# Minibinder design against a YCII-related domain-containing protein

The target is a YCII-related domain-containing protein from Eubacteriales.

Target sequence: MKYFIIEGTLNSTLEIDESVMKEHIAYSQKAIERGVTLITGLKENMSGGILIMKANSIEEIKAYLNSDPLKISGSQEYNIIEFTPHYTHPQTNEWFDR

Starting binder sequence: SDEQRIRDFEDLLGRFIGFMRLLRRMLDRGIDGTIVLPEAKGGFKNLQEMTKRIKDEEKRRRYEEELRRLRAILDELERRVRELAEAAAQ

A model of the two together, with the target as the first chain:
């Protein structure tokens, strides 16, 4: 199992279509329900999202992000940072298989 | 420089207005705005803090007046987000 911090950067030259945003919210919620996403959040100054995910490979993460409605519409691009968890809050231990 | 502070403010103001427009369109179509609202509120707070650092008094006064008007719109959008969320819980 591998772990990733994913940083989104919004394209400030595009207005986001409200239907694309609705589809993105649903897409993100399904990843949480499947247990592959620990948390989603928003960076300051409306600059983009941030996520923590787990997968067996970075290719699985890339495939997931490439199907995100915000990415497809050109509204958000992603940067992927793999990391190894060291210390985890006890309430998140089950997600990290600890 | 004050010119850089003014540019930074106007850039964030444009993004904030864009997010408020998005939130309004979402709410008009019955789409849950819960995830977008905190971002808009955070952006507004940052705009308020940035005006305090602008030295050009005429521009600072104009920006403060604009933010007062935008605050009323943001507060109304927040009420609509809460109402939609409450209706969905029924």
């Amino acid at each position: 199992m591998k772990y990733f911090i994913i940083e989104g950067t919004l394209n400030s030259t595009l207005e986001i279509d409200e239907s694309v945003m609705k589809e993105h919210i649903a897409y993100s919620q399904k990843a949480i329900e499947r247990g592959v996403t620990l948390i989603t959040g928003l960076k300051e100054n409306m600059s983009g999202g941030i996520l923590i995910m787990k997968a067996n490979s970075i290719e699985e993460i890339k495939a997931y992000l490439n199907s995100d409605p915000l990415k497809i519409s050109g509204s958000q691009e992603y940067n992927i940072i793999e990391f190894t968890p060291h210390y985890t809050h006890p309430q998140t231990n089950e997600w990290f298989d600890r | 420089s004050d010119e850089q502070r003014i540019r930074d403010f106007e850039d964030l103001l444009g993004r904030f207005i864009g997010f408020m427009r998005l939130l309004r369109r979402m709410l008009d179509r019955g789409i849950d705005g819960t995830i977008v609202l905190p971002e808009a509120k955070g952006g507004f707070k940052n705009l308020q803090e940035m005006t305090k650092r602008i030295k050009d008094e005429e521009k600072r006064r104009r920006y403060e007046e604009e933010l007062r008007r935008l605050r009323a719109i943001l507060d109304e959008l927040e009420r609509r987000v809460r109402e939609l969320a409450e209706a969905a819980a029924q």

All structures and binding effects described here are computed predictions, and none is a laboratory measurement.

1. Swapping R15P and F19D together in the binder's first helix is predicted to be very damaging. In the starting design, R15 touches target S12 and hydrogen-bonds to the backbone of target N45, while F19 rests against target L10 and M46. The variant cannot be placed reliably on the target. Either a proline within the helix or a charge against nonpolar side chains could be responsible.

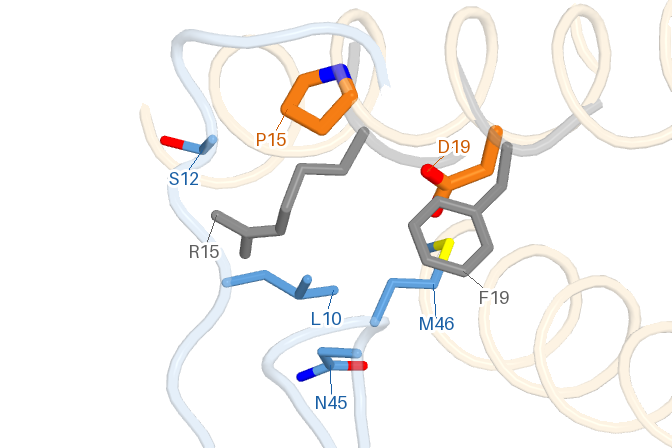
R15P and F19D overlaid on the earlier pose near target L10, S12, N45 and M46, with old side chains gray, new ones orange and target residues blue. Dashes in these pictures mark polar contacts in a single prediction; a bond that most other predictions lack is treated as absent in the text.

2. The pair R29M and E39F is predicted to be tolerated, leaving the starting design as the current lead. M29 still touches target E18 but cannot form the salt bridge. In the second helix, F39 keeps the contact with target L42 but loses the packing and backbone hydrogen bond to target M46. These lost interactions appear dispensable.

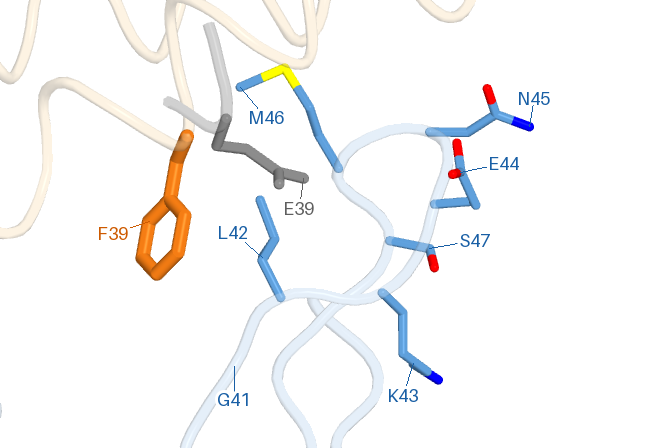
E39F beside the target stretch from G41 to S47.

3. Combining F19E with I31E is computed to be highly unfavorable. In the current lead, F19 contacts target L10 and M46, and the loop residue I31 lies against target E18 and K22. With both hydrophobic side chains turned acidic, no dependable binding mode emerges, and the two effects cannot be separated.

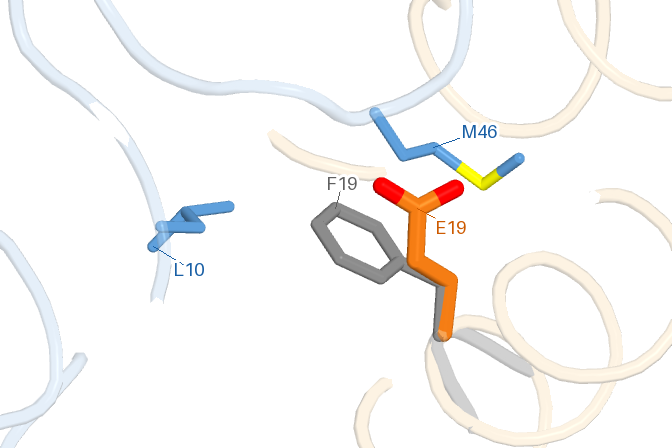
F19E overlaid on the earlier pose, with target L10 and M46.

4. R15N is predicted to boost binding, and this variant becomes the current lead. The shorter asparagine keeps the hydrogen bond to the target N45 backbone and packs against target M46 instead of S12. Binder F19 now also reaches target L42, binder N46 moves its hydrogen bond from target N45 to the target E44 backbone, and binder E39 lets go of target M46. A compact polar side chain may let the helix settle more snugly against this target loop.

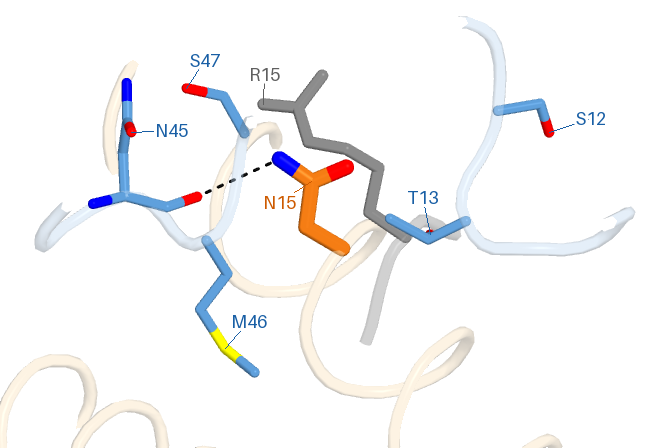
R15N with target S12, T13, N45, M46 and S47.

5. With F19N, predicted binding is far weaker. The phenyl ring spans target L10, L42 and M46 in the current lead, and without it the binder's placement becomes uncertain. Since asparagine is neutral, losing the large nonpolar surface seems sufficient to do the harm, even with no added charge.

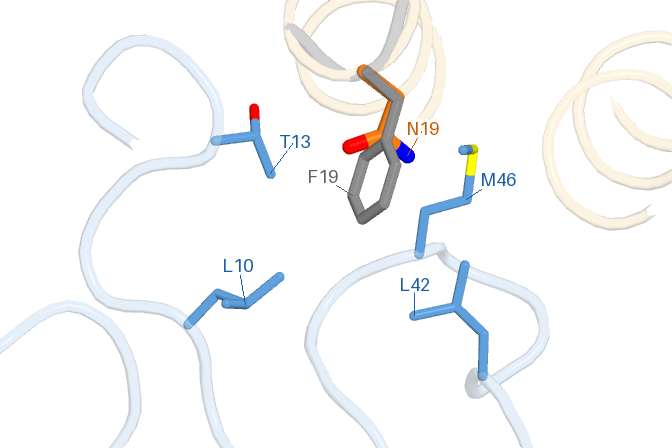
F19N overlaid on the earlier pose, with target L10, T13, L42 and M46.

6. N15M is predicted to diminish binding. Methionine touches target S12 and M46 but gives up the hydrogen bond to the target N45 backbone. Binder F19 loses target L42, and binder N46 switches from target E44 back to N45. This partly restores the arrangement seen with arginine, suggesting that long side chains fit less well here.

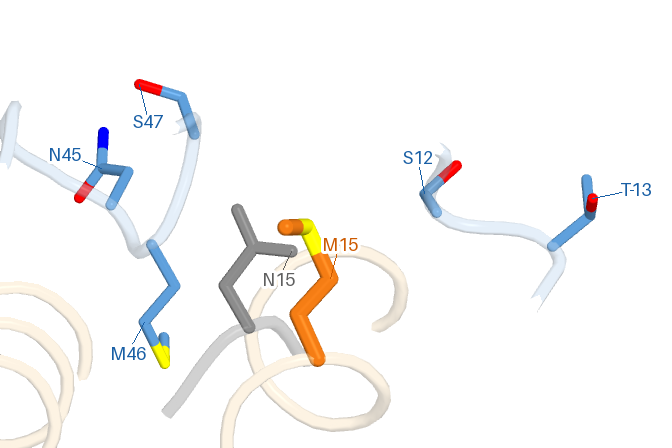
N15M with target S12, T13, N45, M46 and S47.

7. The F19L swap is computed to be strongly unfavorable. Leucine retains target M46 but reaches neither target L10 nor L42, and binder N46 loses its hydrogen bond to the target E44 backbone. Hydrophobic character alone is apparently insufficient, and the patch seems to need the ring's breadth.

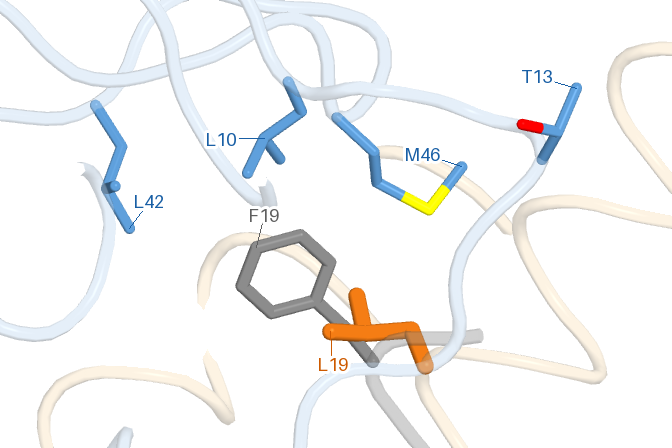
F19L with target L10, T13, L42 and M46.

8. Two swaps in the binder's loop, I31T and I35L, are predicted to diminish binding sharply. T31 keeps isoleucine's contact with target K22 but loses target E18, while L35 still sits against target I25. Reduced nonpolar bulk at 31 or altered branching at 35 could explain this, but neither is tested alone.

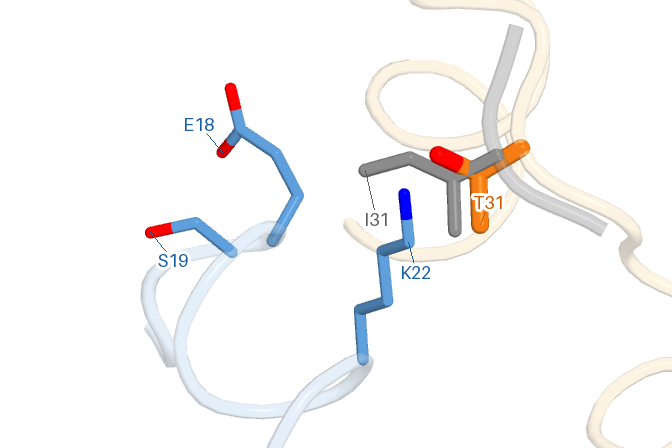
I31T with target E18, S19 and K22.

9. G43F, in the second helix, is predicted to be severely damaging. The glycine only grazes target M46, and the phenylalanine variant has no well-defined docking position. There is probably too little room for a ring where this helix passes the target loop.

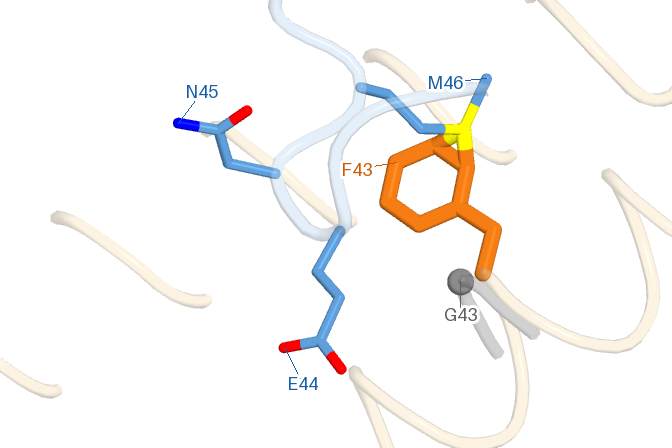
G43F with target E44, N45 and M46.

10. Predicted binding is much weaker with L12Y. Tyrosine lies against target N45 and M46 just as leucine does, but binder N15 loses target M46, and binder N46 loses its hydrogen bond to the target E44 backbone. The larger ring may nudge its neighbors away, although these modest changes do not fully explain so large an effect.

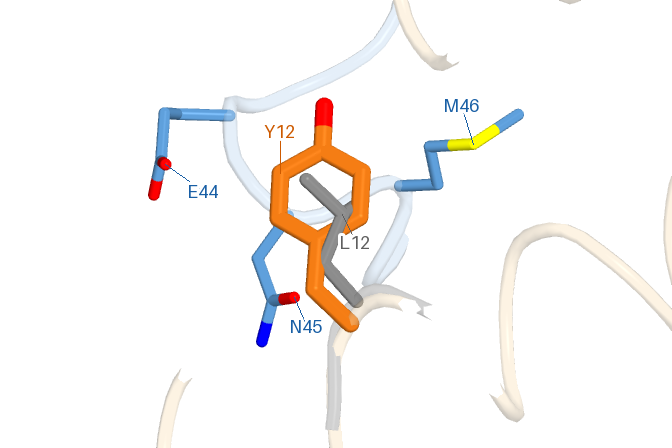
L12Y with target E44, N45 and M46.

11. Together, G18K and E39Q are predicted to be advantageous, and both join R15N in the current lead. Where glycine makes no lasting contact, binder K18 reaches from the first helix to hydrogen-bond with the target S12 backbone. Q39 touches target L42 as glutamate does, but without the negative charge. The new bond, the more positive charge near an acidic target surface, or both may help, so neither swap can take sole credit.

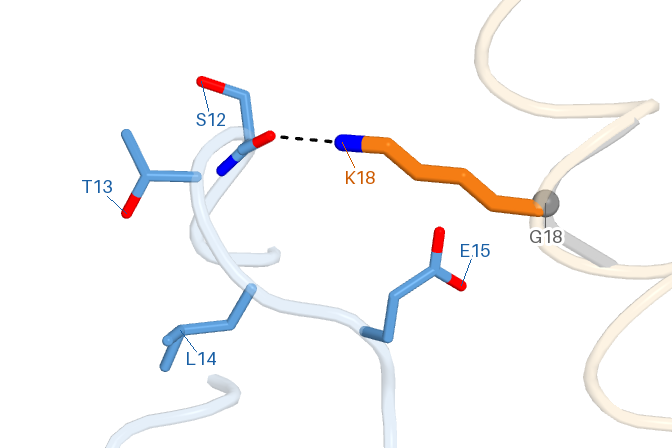
G18K with target S12, T13, L14 and E15.

12. G14P with R29K is computed to be neutral, and neither is carried forward. Binder position 14 has no persistent target contact with either residue. K29 preserves the packing and salt bridge with target E18 but drops the hydrogen bond that R29 makes to target S19 in the current lead. Binder K18 adds a bond to the target L14 backbone, with no evident net gain.

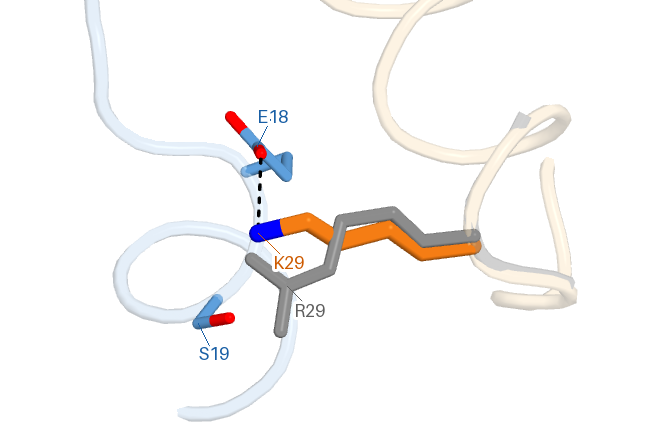
R29K with target E18 and S19.

13. The variant carrying N46R and R71K leaves predicted binding about the same, so the current lead stands. Binder N46 only brushes target E44, whereas R46 packs against it and forms a salt bridge. Position 71, in the binder's third helix, does not steadily engage the target before or after.

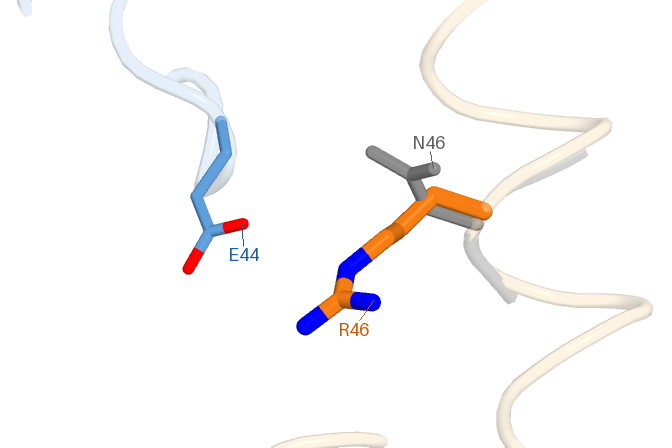
N46R with target E44.

14. N46R alone is predicted to be tolerated and is not adopted. The same packing and salt bridge with target E44 appear, so R71K is unlikely to be masking a benefit in the previous variant. Surface charge pairs often yield little, because water already solvates both partners well.

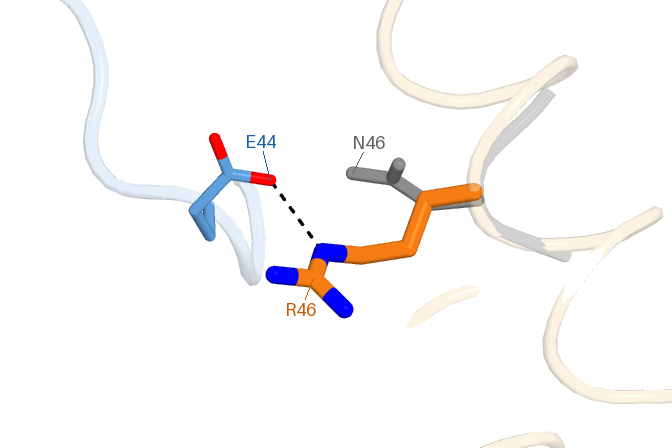
The single N46R swap beside target E44.

15. N15T is computed to be unfavorable. Threonine keeps the contact with target M46 but misses the hydrogen bond to the target N45 backbone, and binder F19 again loses target L42. New contacts from binder K18 to target E15 and from binder N46 to target N45 do not compensate. Asparagine's advantage may lie in supplying both the hydrogen bond and the packing on this loop.

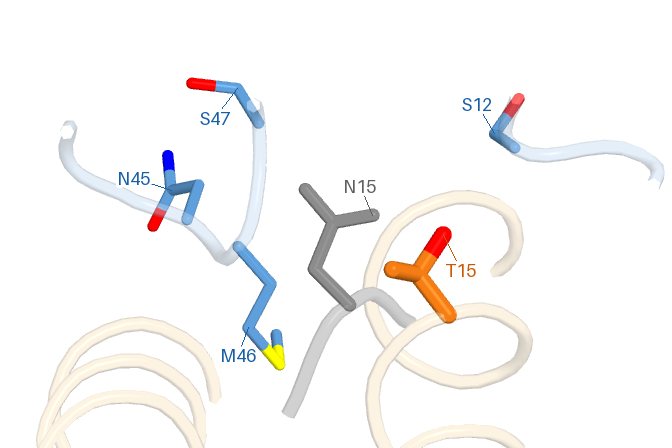
N15T with target S12, N45, M46 and S47.

16. Pairing N15V with L22R makes predicted binding far weaker, with no trustworthy model of the complex. Valine cannot make asparagine's side-chain hydrogen bond, and arginine brings length and charge to where binder L22 nestles among target I16, E18 and M21. Either swap could contribute.

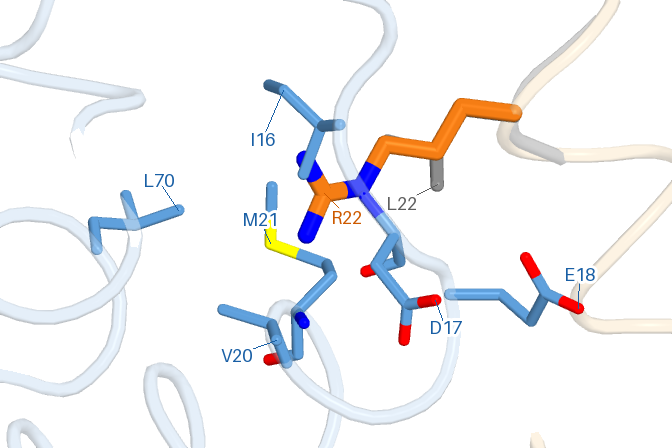
L22R overlaid on the earlier pose, with target I16, D17, E18, V20, M21 and L70.

17. R29N is predicted to be tolerated, and the current lead is unchanged. A hydrogen bond to target E18 replaces arginine's packing and salt bridge there, and the bond to target S19 disappears. Along with the methionine and lysine variants, this suggests that binder position 29 is fairly permissive.

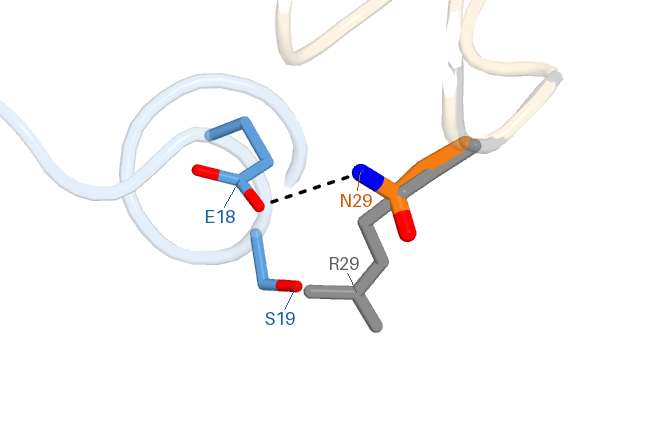
R29N with target E18 and S19.

18. R25K plus R29Y is predicted to be damaging, and the binder shifts on the target. K25 hydrogen-bonds to the backbone of target T13 and I16 but lacks arginine's salt bridges to target E15 and E18. Y29 also loses a salt bridge, while packing against target D17, E18 and M21 and hydrogen-bonding to target I16 and K22. Binder N15 and I31 gain contacts, but binder L12, K18 and F19 lose target M46, S12 and L10, respectively. The losses seem to outweigh the gains, though which swap drives the shift is unresolved.

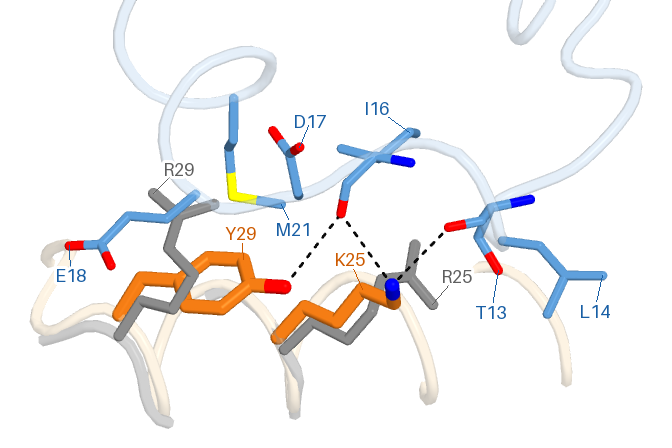
R25K and R29Y, with the old binder overlaid on the new pose, near target T13, L14, I16, D17, E18 and M21.

19. L22Q is computed to be highly unfavorable. Leucine's packing against target I16, E18 and M21 gives way to a complex that cannot be modelled with confidence. Glutamine is similar in size but polar, so this isolated swap points to a need for nonpolar contact here.

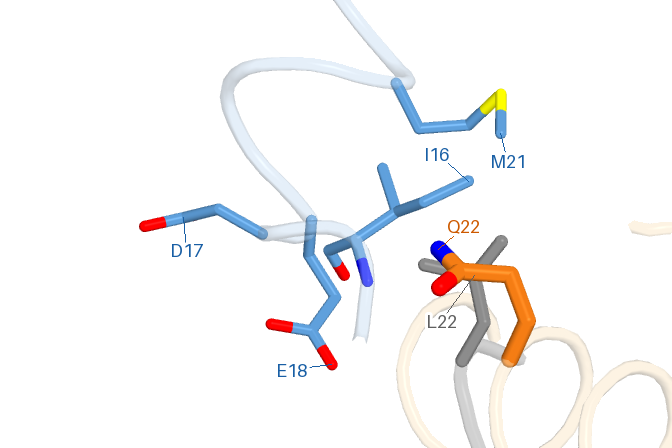
L22Q with target I16, D17, E18 and M21.

The best design overall is variant 11, which carries R15N, G18K and E39Q. Its predicted binding is far stronger than that of the starting design, and its interface is modelled with confidence.

Final binder sequence: SDEQRIRDFEDLLGNFIKFMRLLRRMLDRGIDGTIVLPQAKGGFKNLQEMTKRIKDEEKRRRYEEELRRLRAILDELERRVRELAEAAAQ

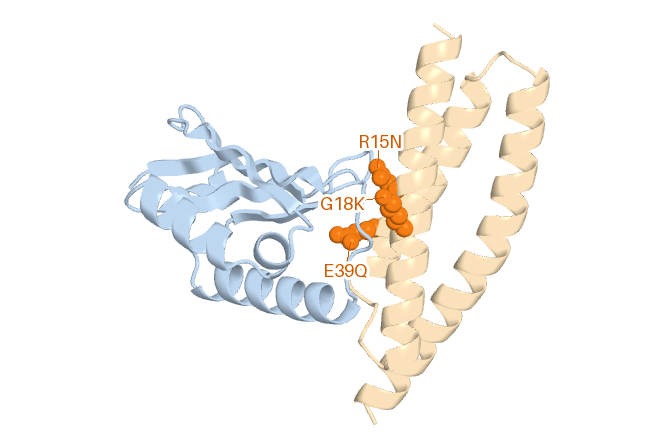
The final complex, with the target pale blue, the binder pale orange and the side chains changed by R15N, G18K and E39Q as orange spheres.

Against this target, the predictions favor a binder helix with a closely fitted hydrophobic face. Binder F19 supplies a broad ring across target L10, L42 and M46, and binder L22 provides nonpolar packing against target I16 and M21. Binder L12 and F16 add contacts to target M46, and binder M26 to target M21, although positions 16 and 26 are untested. The binder's loop residues I31 and I35 are best kept as a pair.

Around that face, the predictions favor polar side chains that reach the target's loop backbone: asparagine at binder position 15, and lysine at 18 in combination with glutamine at 39. Binder R21 and R25 pair with target glutamates, though neither is tested alone. Binder positions 29, 39 and 46 accept some variety, and an extra salt bridge at 46 brings no predicted gain.

The predictions disfavor smaller or polar residues at binder position 19, polar ones at 22, replacing asparagine at 15, bulky rings at 12 or 43, and the combination of R25K with R29Y.